# Side-chain swaps in a minibinder against SecB

The target was preprotein translocase subunit SecB from an unclassified Absiella.

Target sequence: MENQPYLFLGFHLEKINFQKNQIEDLQEIRISISSYGYDEEECVFSLSIVIELDYENSKNNEFHYIAGYKIQDEETMEDIKRDKNINDYISVFVSFVIPFIRSNITSITIDSGTAVVLPIINCRTITLDKTIVLSVDK

Starting binder: SLEAILDSLGLSPENREMFQNRARVYEDFRKEGKLPRNDKLLMGGFEDPEMREKMRRLFEWLKAQ

Modelled complex:
């Protein structure tokens, strides 16, 4: 192992609430980090990422993803345990998964009749306790 | 240009965007004075040696800018 400070373990769709009975205009996309966790025994850092799609007459459409990272760097382990520099780590870790989340959402929404493609996102803006709001172009 | 180096690495669309995301975060960390430590973090995460080498080439280019 070439002293990688962490390894990406993967991501998955944990929960979906998506209901669309007719073609409606998508108005807004919201992106947030709902939580993070650290399993000290396995040295696994987890991010919970939520994507919300708001349509004209359909709210509460949510896609919940979890991404996992094996932490191998002692300094990073110490920071996580002390809840220090977490938003910097979130920026690094989120940059890994956003493209795959975009692809997954498009695959799911196209099967429901109207594809949604997440806009390009500056991963440095995705932080704890802040919701990124993206208005959909007319 | 960043687009040219990204195109030269032979990446899938998702991996190309992931590399682009890391390049943007690198630039933001540089402006914030956080690079010496976060450099290794931004290059990390890969089990695949080919992906590690491609990321190394990207960051070699970024550091030269």
């Amino acid at each position: 192992m070439e002293n990688q400070p962490y390894l990406f373990l993967g991501f998955h769709l944990e929960k979906i609430n998506f209901q669309k009975n007719q073609i409606e205009d998508l108005q807004e996309i919201r992106i947030s980090i709902s939580s993070y966790g650290y399993d000290e025994e396995e040295c696994v850092f987890s991010l919970s990422i939520v994507i919300e799609l708001d349509y004209e007459n359909s709210k509460n459409n949510e896609f919940h993803y979890i991404a996992g990272y094996k932490i191998q760097d002692e300094e990073t382990m110490e920071d996580i345990k002390r809840d220090k520099n977490i938003n910097d780590y979130i920026s690094v870790f989120v940059s890994f998964v956003i493209p795959f989340i975009r692809s997954n959402i498009t695959s799911i929404t196209i099967d429901s009749g109207t594809a949604v493609v997440l806009p390009i996102i500056n991963c440095r803006t995705i932080t704890l306790d802040k919701t990124i709001v993206l208005s959909v172009d007319k | 240009s960043l687009e040219a180096i990204l195109d030269s690495l032979g990446l899938s669309p998702e991996n190309r965007e992931m590399f682009q995301n890391r390049a943007r975060v690198y630039e933001d960390f540089r402006k914030e004075g956080k690079l010496p430590r976060n450099d290794k973090l931004l290059m990390g995460g890969f089990e695949d040696p080919e992906m590690r080498e491609k990321m190394r080439r990207l960051f070699e280019w970024l550091k030269a800018q």

All structures and binding outcomes here came from computational prediction and were not measured.

## 1. R52->Q

The first candidate changed binder R52, which lay in helix 4 against target Q4. With R52->Q, predicted affinity increased over the starting design, making this the running best. Glutamine kept the Q4 contact and added target E2. A shorter, neutral side chain may have fitted the target's N-terminus more easily.

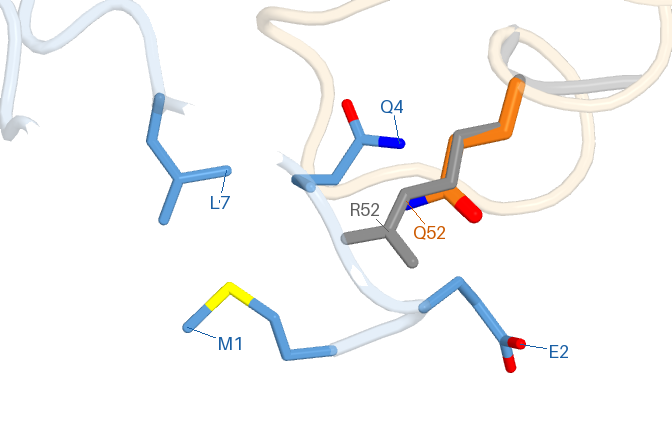
R52->Q near target M1, E2, Q4 and L7, with the old side chain gray, the new one orange and target residues blue. Throughout, dashed lines are the polar contacts of just the one model drawn; the text counts only contacts that most of the models share.

## 2. R22->A

Binder R22, in helix 2, hydrogen-bonded to target Y6, S95 and the V92 backbone, and rested on F96. Modelled binding for R22->A showed a loss relative to the running best. Alanine only grazed S95, and new contacts elsewhere apparently could not replace arginine's hydrogen bonds.

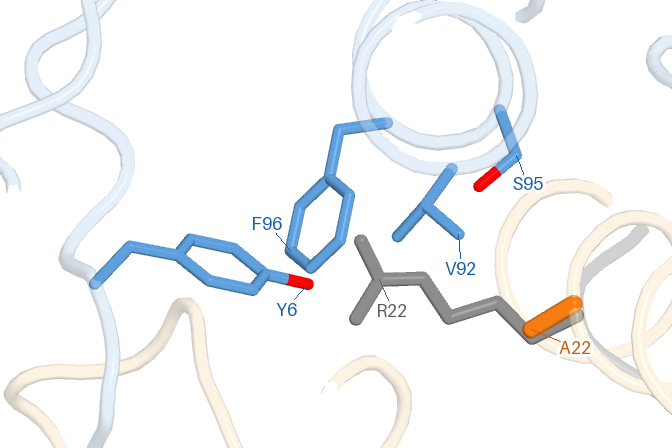
R22->A with target Y6, V92, S95 and F96.

## 3. K34->R

Binder loop residue K34 formed a salt bridge with target D88, close to the like-charged target R124. The predicted outcome of K34->R for target engagement was a loss. Arginine kept the bridge, but binder R24 lost target N122 and binder F29 lost target V92. The bulkier tip may have shifted the neighbouring helix.

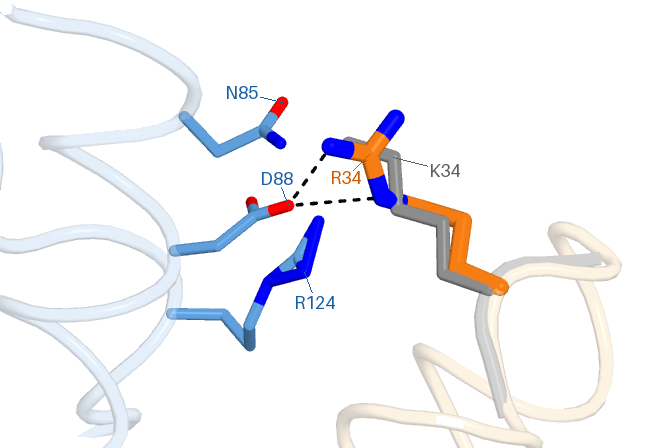
K34->R with target N85, D88 and R124.

## 4. G44->L

G44, in a binder loop, made a backbone hydrogen bond to target Y6. With G44->L, computed affinity fell far below the running best. Leucine kept that bond and touched target E2, Q4 and P5, but binder G45 lost its backbone pairing with Y6, and binder E47 and Q52 lost contacts too. The loop probably needed glycine's small size or flexibility.

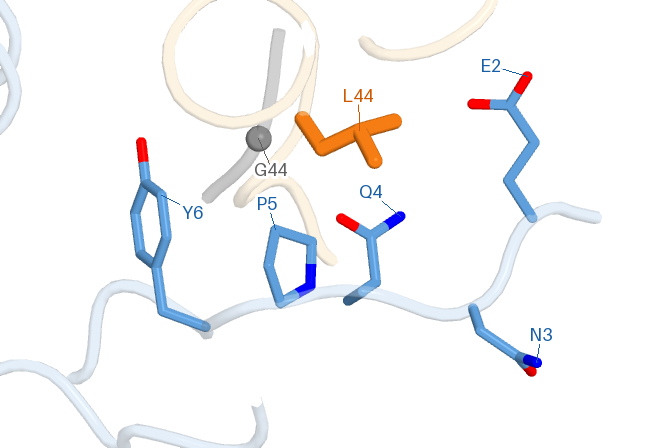
G44->L with target E2, Q4, P5 and Y6.

## 5. R24->F

Binder R24, in helix 2, leaned on target N122. Predicted binding for R24->F was weaker than for the running best. Phenylalanine found no lasting contact, suggesting that a flexible polar chain reached this asparagine better than a rigid ring.

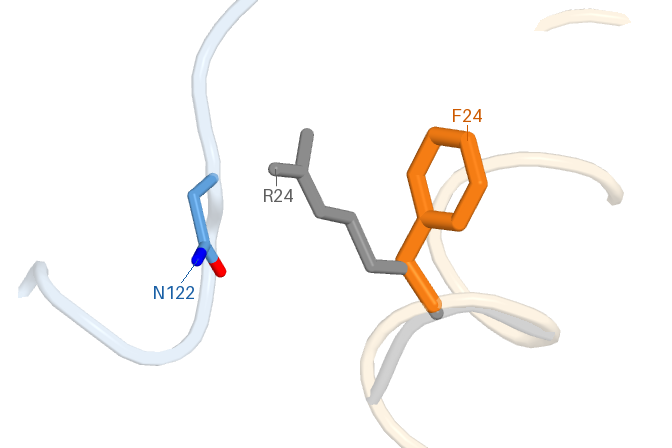
R24->F with target N122.

## 6. F46->P

Binder loop residue F46 sat against target F96 and hydrogen-bonded through its backbone to target Q4. The modelled effect of F46->P on engagement was a loss. Proline still touched F96, but the Q4 bonds from both this position and binder G45 disappeared. Proline lacks an amide hydrogen and restricts the backbone, which likely explained the result.

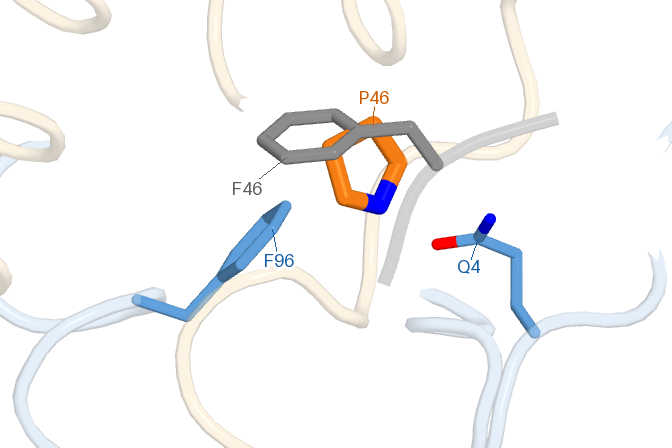
F46->P with target Q4 and F96.

## 7. E47->K

Binder E47, in the same loop, touched target L7. With E47->K, predicted affinity roughly matched the running best, so the swap was not kept. Lysine also touched L7, suggesting that charge mattered little here.

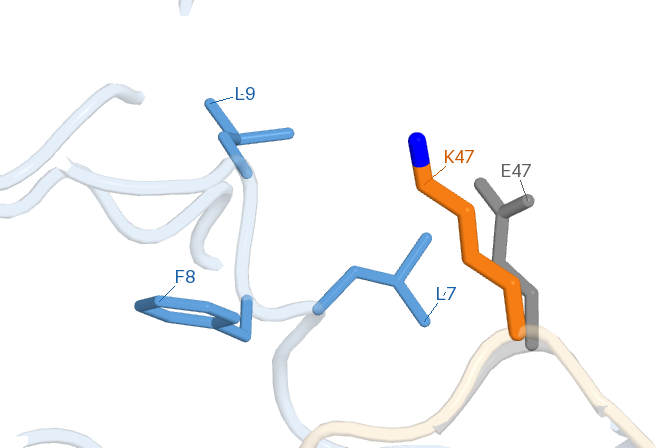
E47->K with target L7, F8 and L9.

## 8. D28->Y

Binder D28, in helix 2, lay against target R124. Computed binding for D28->Y showed a large loss relative to the running best. Tyrosine still met R124, but binder N21 and R22 lost their hydrogen bonds to the target backbone, and binder R24 lost target N122. The ring may have displaced the helix, while also removing a negative charge beside the arginine.

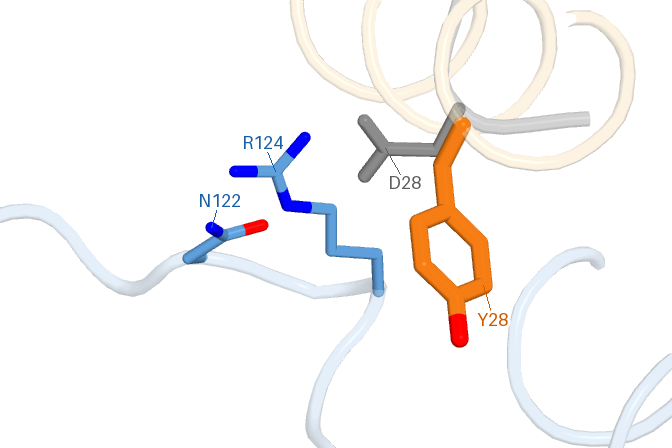
D28->Y with target N122 and R124.

## 9. D28->E

The next candidate lengthened the same aspartate beside target R124. The predicted outcome of D28->E was essentially no change, and D28 stayed. Glutamate kept the R124 contact, although binder R22 again lost its bond to the target V92 backbone, so that bond alone could hardly explain the tyrosine result. Retained charge or lesser bulk probably made the difference.

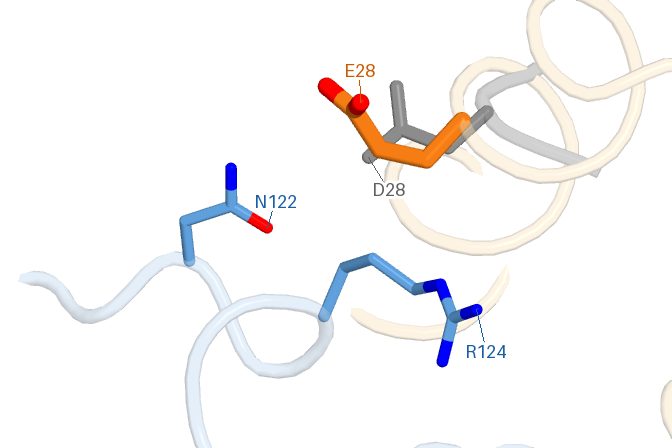
D28->E with target N122 and R124.

## 10. V25->L

Binder V25, in helix 2, only brushed target S91, S95, C123 and R124. With V25->L, modelled affinity increased, and this candidate became the running best. Leucine settled against S91, C123 and R124, although binder L41 and L42 lost contact with target V92. Its extra reach likely filled a gap, and leucine also suits a helix better than valine.

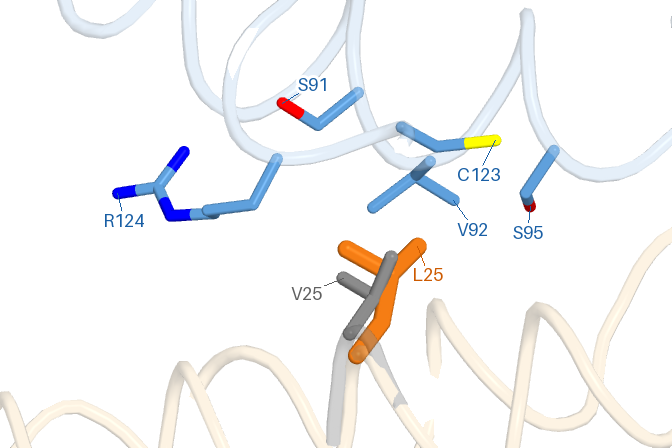
V25->L with target S91, V92, S95, C123 and R124.

## 11. Q52->R

This swap restored arginine at binder position 52, where glutamine touched target E2 and Q4. Predicted binding for Q52->R was about level with the running best, so Q52 remained. Arginine contacted target M1 and Q4. The contacts did not explain why glutamine's earlier advantage had faded, and that advantage may have depended on the rest of the binder.

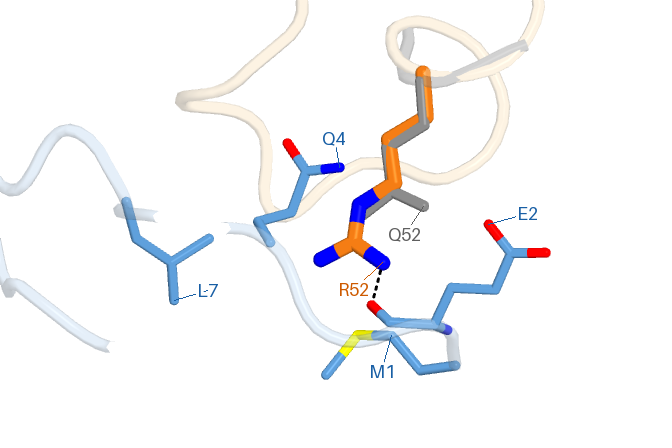
Q52->R with target M1, E2, Q4 and L7.

## 12. E32->W

Binder E32, in helix 2, formed a salt bridge with target R124 while sitting near the like-charged target D88. The computed outcome of E32->W for engagement was a loss. Tryptophan lay against R124, but the bridge vanished and binder F29 lost its own R124 contact. The charge pair was probably worth more than any relief from repulsion by D88.

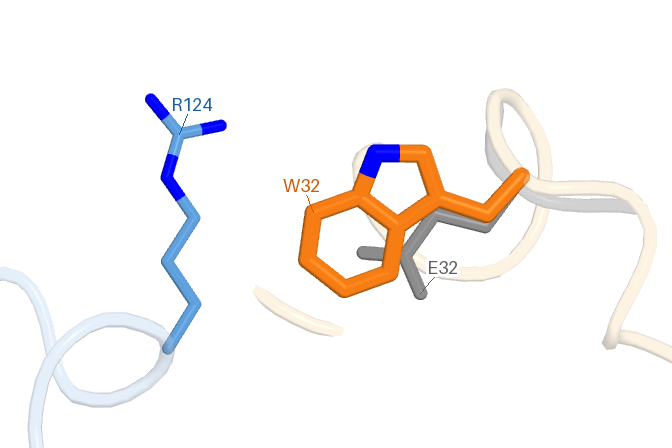
E32->W with target R124.

## 13. G45->V

Binder loop residue G45 hydrogen-bonded to target Q4 and paired backbone to backbone with target Y6 and F8. With G45->V, predicted affinity dropped far below the running best. Valine kept the Q4 bond and pressed on target Y6, F8 and F96, but the backbone pairing was gone. Its branched side chain likely kept the loop from lying along the target's strand.

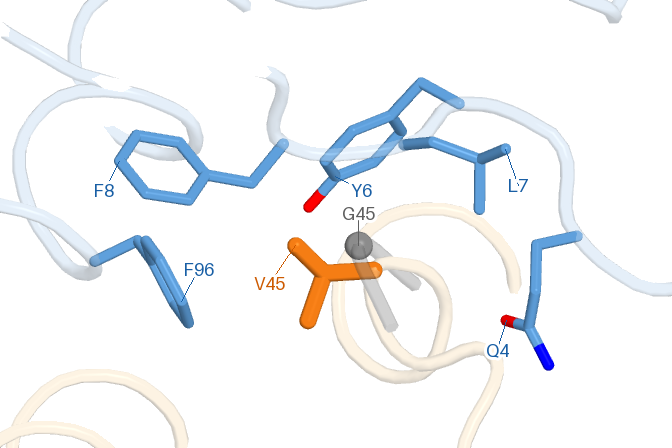
G45->V with target Q4, Y6, F8 and F96.

## 14. R22->F

This candidate returned to binder R22, with its hydrogen bonds to target Y6, S95 and V92 and its contact with F96. Modelled binding for R22->F fell short of the running best. The ring lay against S95 and F96 but made none of those bonds, and binder L41 and G44 lost contacts with Y6. Since alanine also lost ground, the site probably needed arginine's hydrogen bonding as well as its bulk.

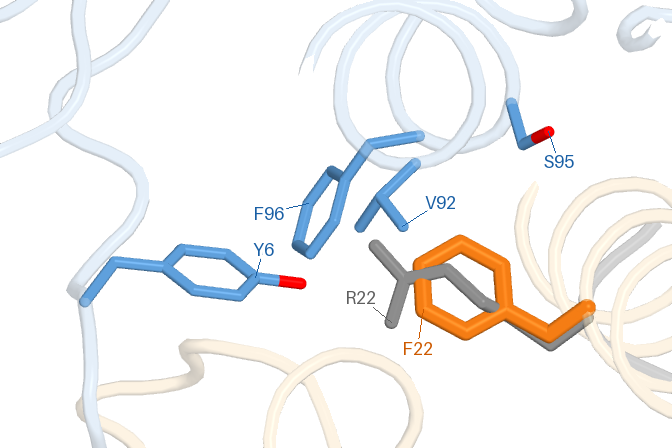
R22->F with target Y6, V92, S95 and F96.

## 15. M18->V

Binder M18, in helix 2, rested on target F96. The predicted outcome of M18->V for engagement was an improvement, giving a new running best. Valine touched target F96, P99 and F100, while binder F46, E47 and Q52 gave up contacts near the target's N-terminus. A compact branched group seemingly nested in this hydrophobic patch better than flexible methionine.

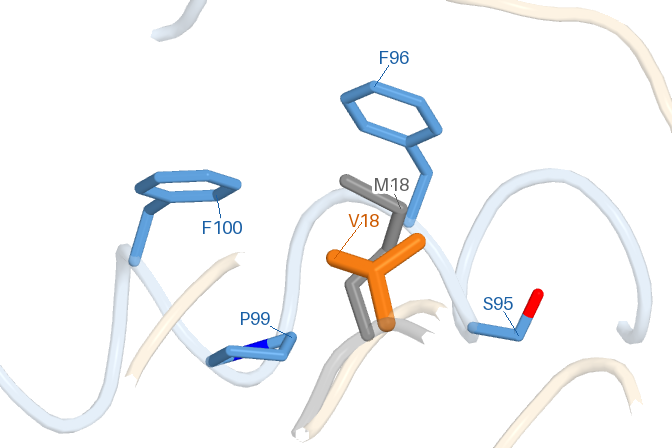
M18->V with target S95, F96, P99 and F100.

## 16. R37->H

Binder loop residue R37 formed salt bridges with target E75 and D79 and a hydrogen bond with Y89. With R37->H, computed affinity was about equal to the running best, and the swap was set aside. Histidine only skimmed E75. Arginine's bonds evidently added little, perhaps because water competed for them.

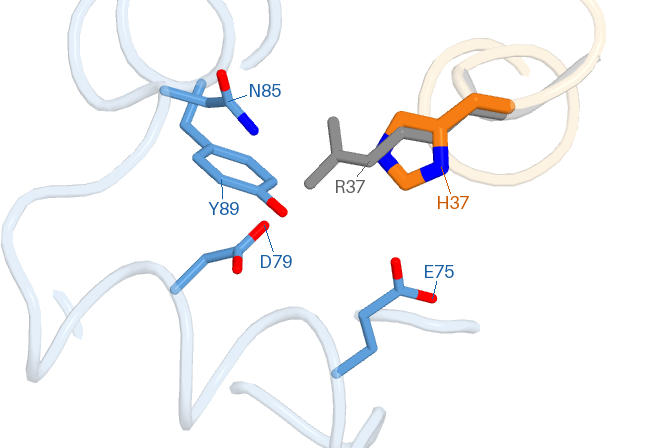
R37->H with target E75, D79, N85 and Y89.

## 17. R37->Y

This candidate put tyrosine in place of the same arginine, which bonded to target E75, D79 and Y89. Predicted binding for R37->Y was close to parity with the running best, so R37 stayed. Tyrosine also made only marginal contact with E75, again suggesting that those polar links were dispensable.

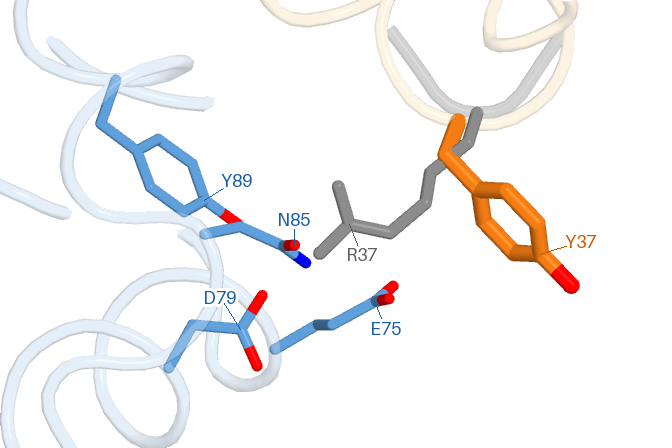
R37->Y with target E75, D79, N85 and Y89.

## The best design and what the predictions favored

The best design carried R52->Q, V25->L and M18->V. It was predicted to bind far better than the start, with a confidently modelled interface.

Final binder: SLEAILDSLGLSPENREVFQNRARLYEDFRKEGKLPRNDKLLMGGFEDPEMQEKMRRLFEWLKAQ

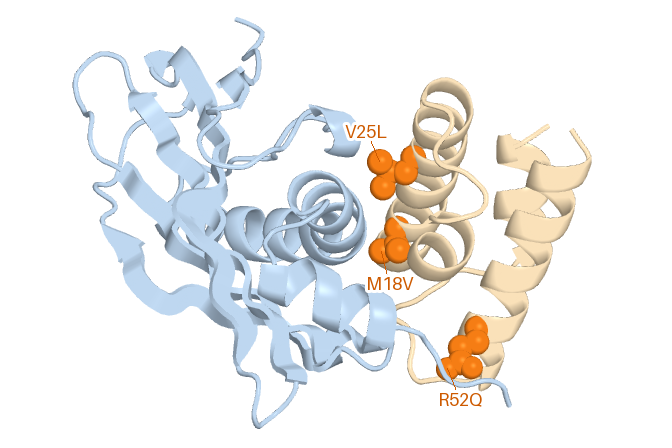
The whole final complex, with the target pale blue, the binder pale orange and side chains that differ from the start as orange spheres.

The predictions favored well-fitted aliphatic side chains on binder helix 2: valine at 18 against target F96, P99 and F100, and leucine at 25 against target S91 and R124. Between them, binder position 22 did best with arginine, hydrogen-bonded to target Y6, S95 and the V92 backbone. Around target D88, N122 and R124, they favored binder R24, an acidic residue at 28, E32 and K34. Aromatic swaps at 22, 24, 28 and 32 all lowered predicted affinity, as did arginine at 34.

Along the target's Q4 to F8 stretch, the models favored backbone hydrogen bonding, with glycine at binder positions 44 and 45 and no proline at 46. Binder positions 37 and 47 tolerated the swaps tried, and glutamine's advantage at 52 was not consistent. The main thing to avoid, on these predictions, was bulk that disturbed the glycine loop or helix 2, even when the new side chain itself touched the target.